Designing a minibinder against pyridoxamine 5'-phosphate oxidase

A tyrosine is the lone aromatic residue in this site on pyridoxamine 5'-phosphate oxidase from Actinomycetes, a surface made mostly of strands rich in aliphatic and small polar side chains. The binder is a helical, 63-residue miniprotein. Every structure and every verdict on binding here comes from prediction, not measurement.

Target: MTGTGPAPASPPGTRMVALDRQESLRLLAGVPMGRVGLTQEALPVIRPANHLVTAEGDIIIRTHAGAALLSSATQSAVVVYEADRIDEAAHTGWSVMVTGRASRVTDPRLLSRYDAALTPWVSRDMEYVVRIPSEPVTGYRLER

Starting binder: MKKINYKRIIKMSEKMGSKAFLKLAKALKKGLPKTDKEKEETVELYKILVAGHFQSQRDKYFQ

Folding the sequences together gives this model.
């Protein structure tokens, strides 16, 4: 039972470091899931979603929350999308948050492509494919 | 336009408590928006403030 157990928590000098847009989007593209923050009947809510990041930097999600987003799509559907990866033992990790005006994807060619790239584990009845432009993006990393 | 739950917007805004949220709640208590454009602007402002709240909570987690 010698020794220190797990590696120490964040050593002196570990800080939250702001990430630029390119690194933030790269990290976001490297995980399959995140969560959308929106309002539903004026109530702030968080909904999990699978996503992809396009070459143009758009976030594409499939979501049951599309009806709430559609009711705001022509009026401004400001939402946030967040993904993270936290290593609790090392006390390191990152978080990326995108804010943007969400809109429904209706182009059948885009829908076919995005559906193939997103995991189809649930019925697609009442689900929508939603595009969130990534402006702004804020990302942070805990680093030494 | 769907019916807007101003009572909940006011209550949530007061609970959030930031200057911007309190200003919105106070304005709504003085008078509800009447035209469709004013209603849309009010809902959009509330959504923007809620998005900012989510970002602030994430930021606090990393401090």
């Amino acid at each position: 039972m010698t020794g220190t157990g797990p590696a120490p928590a964040s050593p002196p000098g570990t800080r939250m470091v702001a990430l630029d847009r390119q690194e933030s989007l790269r990290l976001l593209a490297g995980v399959p899931m995140g969560r959308v923050g929106l309002t539903q009947e004026a109530l702030p809510v968080i909904r999990p979603a699978n996503h992809l990041v396009t070459a143009e930097g758009d976030i594409i999600i499939r979501t049951h929350a599309g009806a709430a987003l559609l009711s705001s799509a022509t009026q401004s559907a400001v939402v946030v999308y967040e993904a993270d990866r936290i290593d609790e033992a090392a006390h390191t990790g990152w978080s990326v948050m995108v804010t943007g005006r969400a809109s429904r994807v209706t182009d059948p060619r885009l829908l076919s492509r995005y559906d193939a790239a997103l995991t189809p584990w649930v019925s697609r009845d009442m689900e929508y494919v939603v595009r969130i432009p990534s402006e702004p993006v804020t990302g942070y990393r805990l680093e030494r | 336009m769907k019916k807007i739950n101003y009572k909940r917007i006011i209550k949530m805004s007061e609970k959030m408590g930031s200057k911007a949220f309190l200003k919105l709640a106070k304005a709504l208590k003085k008078g509800l928006p009447k035209t469709d454009k004013e209603k849309e602007e009010t809902v959009e402002l509330y959504k923007i403030l809620v998005a900012g709240h989510f970002q602030s909570q994430r930021d606090k987690y990393f401090q």

Binder helix 3 makes most of the starting interface. Its Y46, V50 and F54 cover the region around target T39 and P44, its E44 pairs with target R101, and its Q55, R58 and F62 lie over the patch around target S95, M97 and Y140. From helix 1, binder R8, I9 and M12 reach target residues E41 to P44. Each mutant is built on and compared with the incumbent, the best design so far.

With E44D/R58W, predicted affinity is higher. The shorter acid keeps the salt bridge to target R101. Tryptophan retains arginine's hydrogen bond to target S95 and gives up the one to T138, while its packing spreads from target S95, M97 and Y140 onto V96, T138 and G139. Binder A51 also meets target V78 and V79, and binder Q55 trades packing on target M97 for a hydrogen bond to T99. A broad ring plausibly suits these strands, though neither swap is tested alone. Both carry forward.

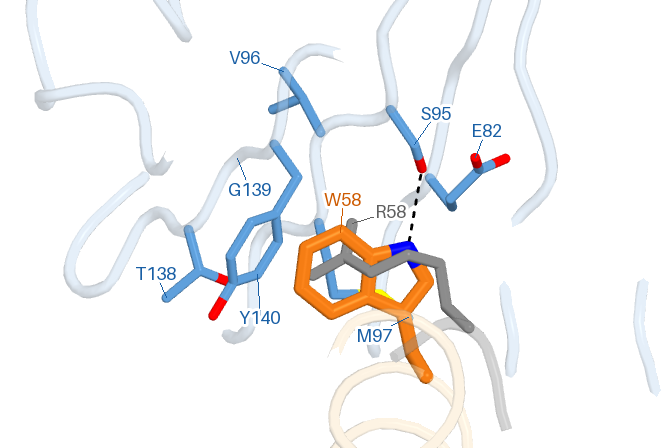
R58W, with the old side chain gray, the new one orange, and target residues including S95, M97 and Y140 blue. These views use one predicted model apiece and draw its polar contacts as dashes; the description keeps to bonds found in a majority of the models.

R8E/K47L is predicted to be very harmful. In the incumbent, R8 hydrogen-bonds to the backbone of target E41 and rests against A42 and L43, while binder K47 lies on target T39. The mutant has no reliable pose to inspect. Glutamate cannot donate that hydrogen bond and may be repelled by target E41, but the leucine could share the blame.

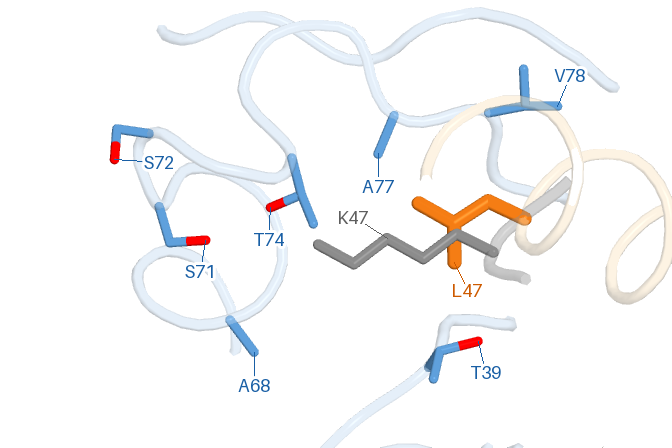
K47L beside target T39, A77 and V78.

Y46A, on its own, makes predicted affinity much lower. The tyrosine covers target T39 and A42 and hydrogen-bonds to the A42 backbone. A methyl group can replace neither ring nor hydroxyl, and the binder is no longer placed with confidence, which suggests that Y46 anchors it at this loop.

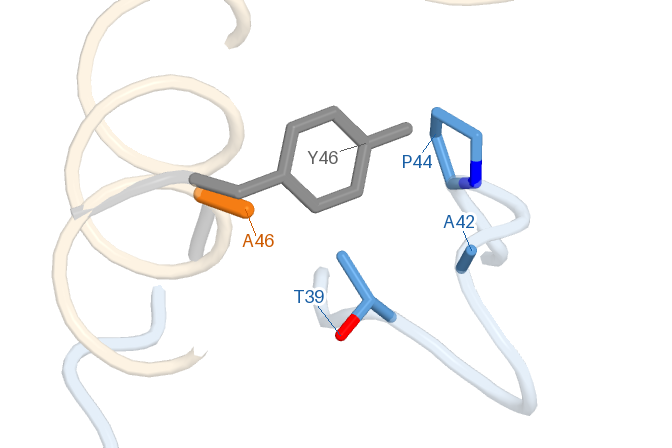
Y46A laid onto the incumbent's pose, with target T39, A42 and P44.

For R8Y/I48V, predicted affinity is far lower. One swap replaces the flexible arginine at target E41, A42 and L43 with a stiff ring, and the other trims the side chain resting on target V78. No convincing complex emerges, so their effects cannot be separated.

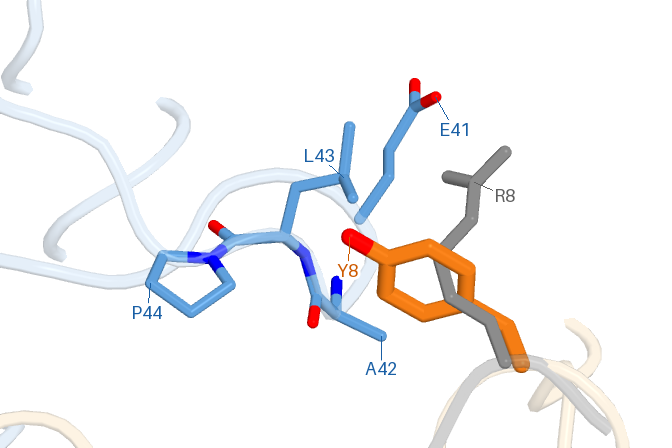
R8Y superimposed on the incumbent's pose, near target E41, A42 and L43.

The pair Y46F/F62L is predicted to be strongly harmful. Phenylalanine keeps the ring at binder position 46 but has no hydroxyl to offer the backbone of target A42. Leucine shrinks the side chain that lies against target M16, S95, Y140 and L142. The pose becomes uncertain, and with both changed, this does not prove that the hydroxyl is needed.

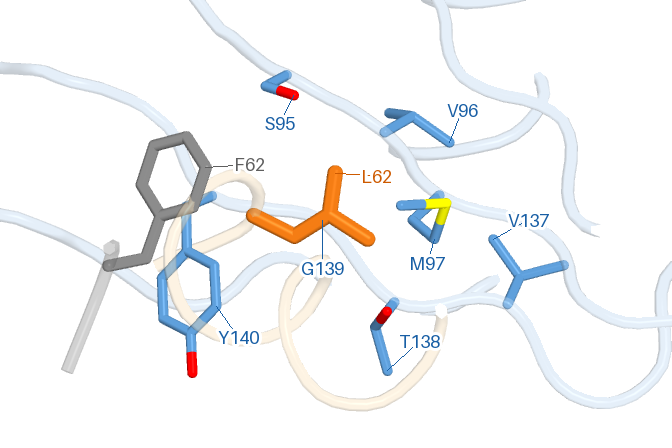
F62L laid onto the incumbent's pose, with target S95, M97 and Y140.

Predicted affinity is much lower with I9V/F62Q. Binder I9 only grazes target A42, whereas F62 occupies the largely nonpolar patch around target M16 and Y140. A polar amide on that patch seems the likelier problem, although there is no dependable pose to confirm it.

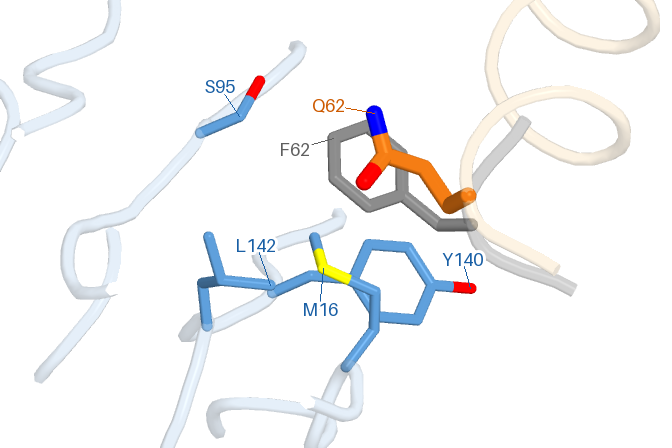
F62Q among target M16, S95, Y140 and L142.

F54L/Q55M gives far lower predicted affinity. Binder F54 sits over target G37, between P44, I46 and V80, where glycine's lack of a side chain presumably leaves room for a ring. Binder Q55 hydrogen-bonds to target T99 and T138. Leucine may fill the space poorly and methionine lacks the amide, but the mutant's placement is too uncertain to tell which matters.

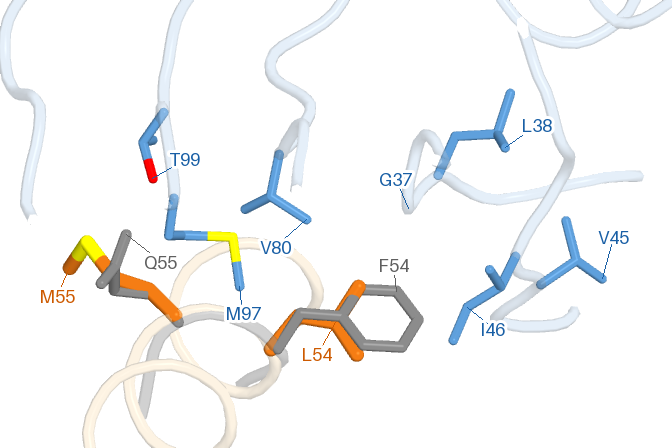
F54L/Q55M overlaid on the incumbent's pose, with target G37, I46, V80, M97 and T99.

Taken alone, F62L is predicted to be very harmful. Leucine still touches target M16 and Y140 but loses S95 and L142. New packing by binder Q55 on target M97 and binder Q63 on target Y140 does not compensate. The ring's reach across this patch appears to matter. This swap could also account for the Y46F/F62L result, leaving the cost of Y46F unknown.

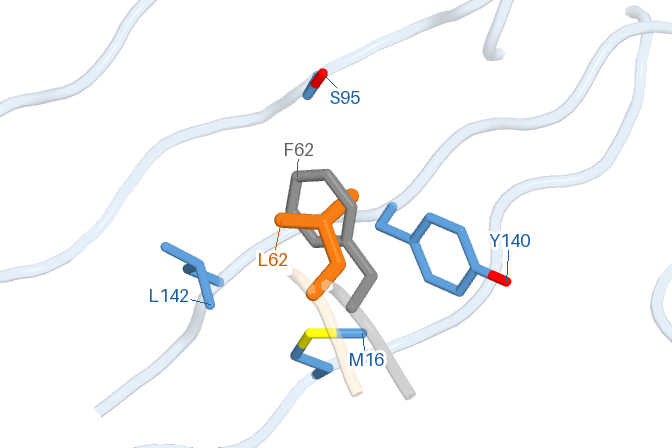
F62L beside target M16, S95, Y140 and L142.

With D44E/Y46R, predicted affinity is much lower. Glutamate at binder position 44 already pairs with target R101 in the starting design, so suspicion falls on the arginine, which puts a flexible, charged chain where a ring covers target T39 and A42. That remains an inference, since this mutant has no trustworthy pose.

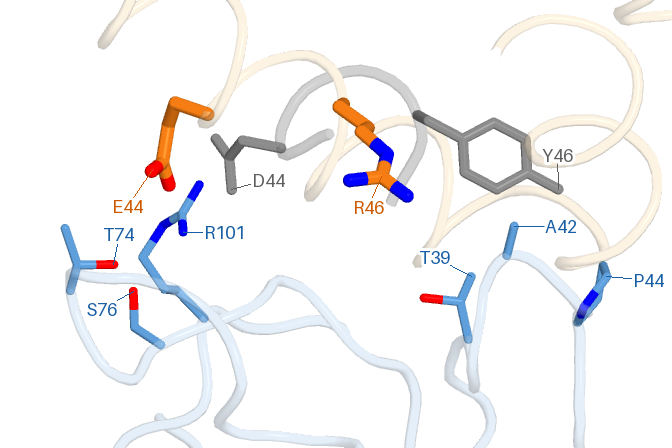
D44E/Y46R laid onto the incumbent's pose, with target T39, A42, P44 and R101.

I48Q/W58H is predicted to be harmless, leaving things about level. Glutamine still leans on target V78. Histidine keeps the hydrogen bond to target S95 and the packing on S95, V96, M97 and Y140, but no longer reaches T138 or G139. Meanwhile binder D59 gains a hydrogen bond to target Y140, and binder Q55 touches target M97. A smaller hydrogen-bonding ring seems adequate in this company. The incumbent stays, with I48 and W58.

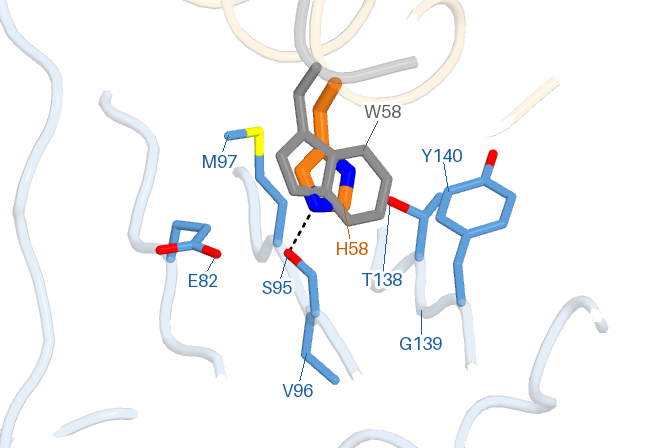
W58H against target S95, V96, M97 and Y140.

M12Y/W58L leaves predicted affinity far lower. Tyrosine adds bulk where binder M12 rests on target P44, and leucine has neither the flat face of W58 nor a side-chain donor for target S95. Crowding at the proline or lost coverage of the strands could be responsible, but no clear binding mode is found.

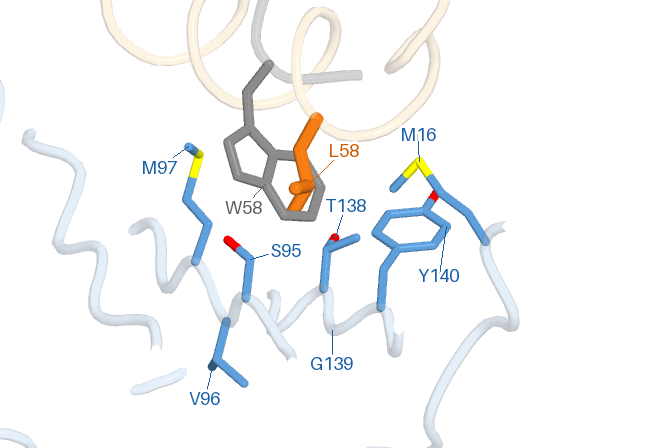
W58L with target S95, M97, T138 and Y140.

The D44I/Q55R mutant has lower predicted affinity. Isoleucine loses the salt bridge to target R101 and finds no steady partner. Arginine keeps glutamine's hydrogen bonds to target T99 and T138, and it both packs against target M97 and bonds to its backbone. The lost charge pair may outweigh those gains, or arginine may carry a cost of its own.

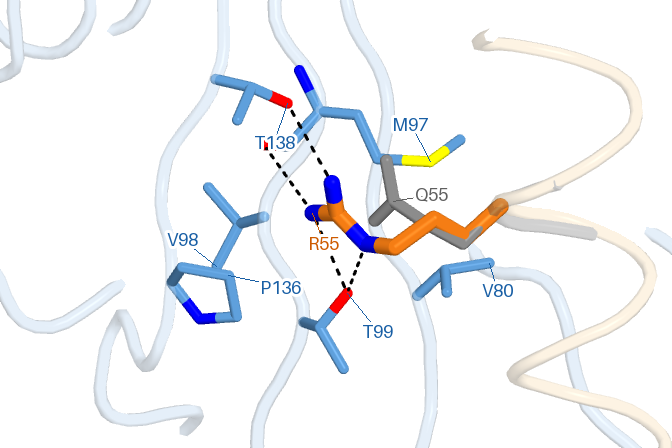
Q55R near target M97, T99 and T138.

The single swap K47N is predicted to be helpful. Lysine merely lies against target T39, whereas asparagine hydrogen-bonds to it and touches target A77. Binder A51 loses its contact with target V79. A short, neutral amide probably suits the threonine's hydroxyl better than a long, charged chain does. N47 joins the incumbent.

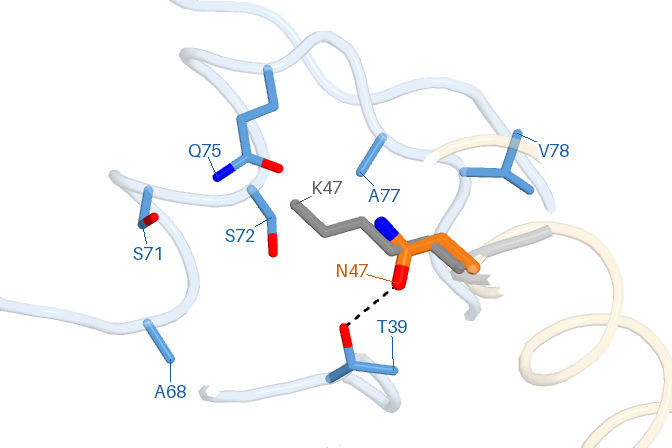
K47N beside target T39, Q75, A77 and V78.

For F54N by itself, predicted affinity is far lower. The phenyl ring fills the nonpolar hollow formed by target G37, P44, I46 and V80. Asparagine is both smaller and polar, so it would probably leave space empty and give up water without finding good partners in return. The binder no longer settles into a credible pose. Unlike F54L/Q55M, this mutant pins the loss on binder position 54 alone.

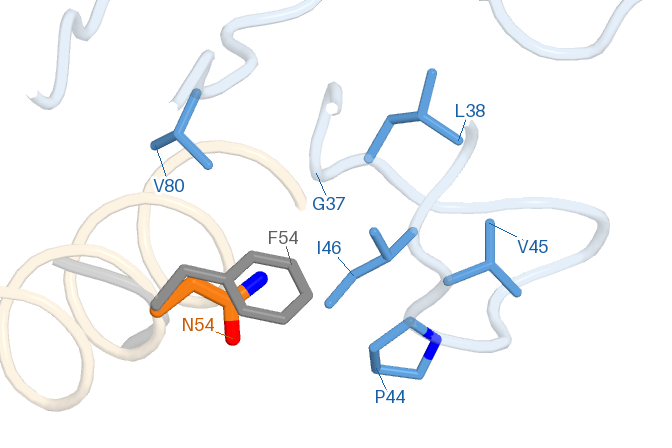
F54N laid onto the incumbent's pose, with target G37, P44, I46 and V80.

Predicted affinity is higher for I9M/D59E. Methionine only brushes target A42, as isoleucine does. Aspartate scarcely reaches target T138 and Y140, but glutamate, longer by a methylene, hydrogen-bonds to Y140 and packs against it. Binder Q55 and Q63 lose their hydrogen bonds to target T99 and Y140 respectively, and binder W58 comes off target G139. The contacts point toward glutamate's reach without isolating it, and both swaps are kept.

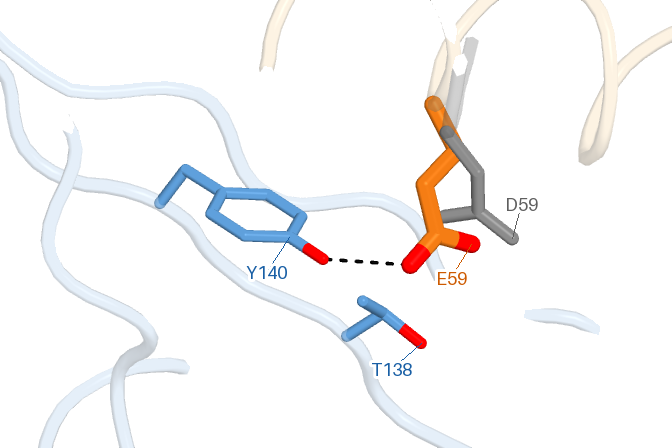
D59E next to target T138 and Y140.

N47A/F54Y is predicted to be harmful. Alanine gives up the hydrogen bond to target T39 and only skims T39, A77 and V78. Tyrosine stays in the hollow against target G37, I46 and V80 and adds a hydrogen bond to the backbone of target V45, but it loses touch with P44. Keeping a ring may be why the pose survives here and not with leucine or asparagine. The drop could come from the missing amide, the altered fit of the ring, or both.

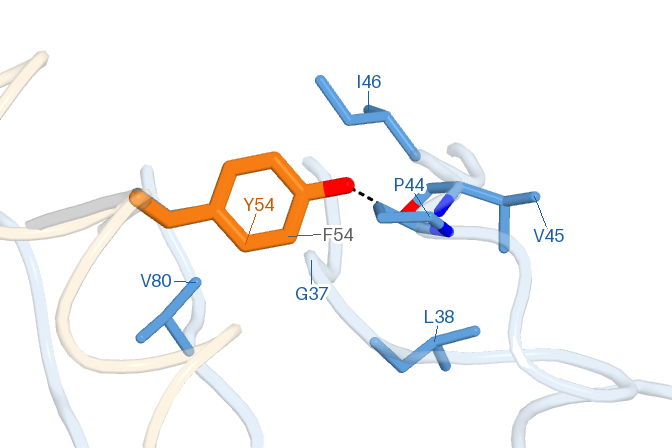
F54Y among target G37, P44, V45, I46 and V80.

With D44Y/V50A, predicted affinity is much lower. Tyrosine lies against target V78 and R101 but cannot form the salt bridge. Binder V50 covers target T39 and P44, while alanine just grazes T39, and a new contact between binder F54 and target L38 does not make up the difference. Both mutants that remove the acid at binder position 44 fall behind, which fits a useful charge pair, although each carries a second swap that could explain the loss.

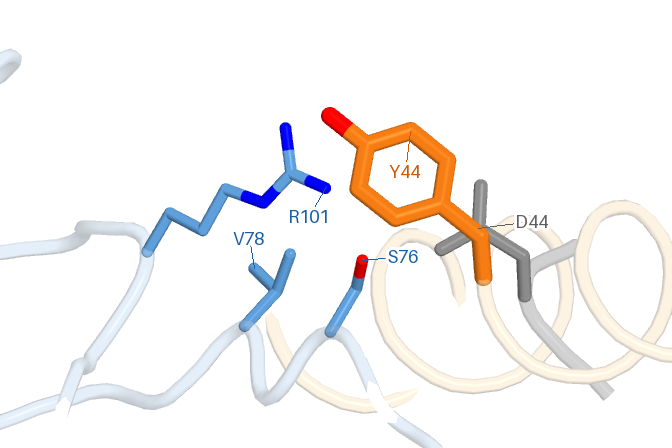
D44Y near target S76, V78 and R101.

Y46V/I48L is predicted to be strongly harmful. Leucine rests on target V78 just as isoleucine does. Valine, however, hardly reaches target T39 and loses both the packing and the backbone hydrogen bond at target A42. Binder Q55 regains its hydrogen bond to target T99, which is not enough. Given the Y46A result, the missing tyrosine is the likelier cause, and a small nonpolar side chain appears to be no substitute for it.

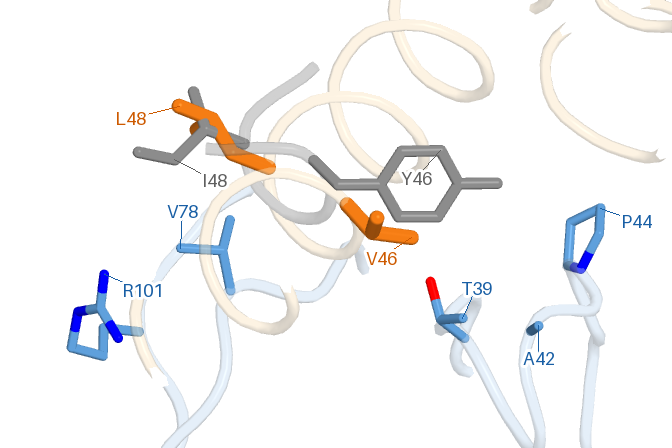
Y46V/I48L with target T39, A42, P44 and V78.

The best design overall is the incumbent left by I9M/D59E, which differs from the start by I9M/E44D/K47N/R58W/D59E. Its predicted affinity is far higher than the starting binder's, and its interface is modelled with confidence.

Final binder: MKKINYKRMIKMSEKMGSKAFLKLAKALKKGLPKTDKEKEETVDLYNILVAGHFQSQWEKYFQ

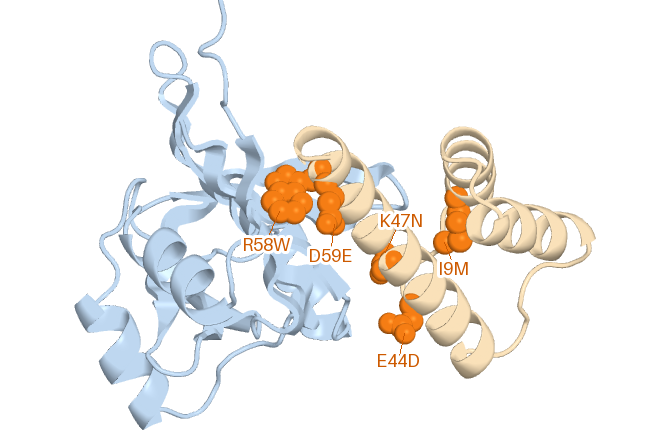
The final complex, with the target pale blue, the binder pale orange, and the side chains that differ from the start as orange spheres.

The predictions favor a binder that lays a row of aromatic side chains across this site from one helix. Binder Y46 covers target T39 and bonds to the A42 backbone, F54 fills the hollow over target G37, and F62 lies against target M16, S95 and Y140. These three have the firmest support, because a single swap that removes any one of the rings makes predicted affinity much lower. Binder position 58 does well with a ring that can also hydrogen-bond to target S95: tryptophan in the best design, with histidine about level when paired with I48Q.

Around those rings, the predictions favor polar side chains of a length that matches their partners. That means asparagine at binder 47 for target T39 and, on evidence from double mutants only, an acid at binder 44 for target R101 and glutamate at binder 59 for target Y140. The best design also keeps binder V50 against target T39 and P44, binder Q55 on target M97, binder R8 on the loop at target E41, and binder M12 on target P44, though none of these is tested alone. Binder position 48 looks more forgiving, since isoleucine, glutamine and leucine all reach target V78. What the predictions advise against is trading the rings for small, aliphatic or flexible polar side chains, and, less certainly, giving up the salt bridge or the hydrogen bond to target T39 for nonpolar contact.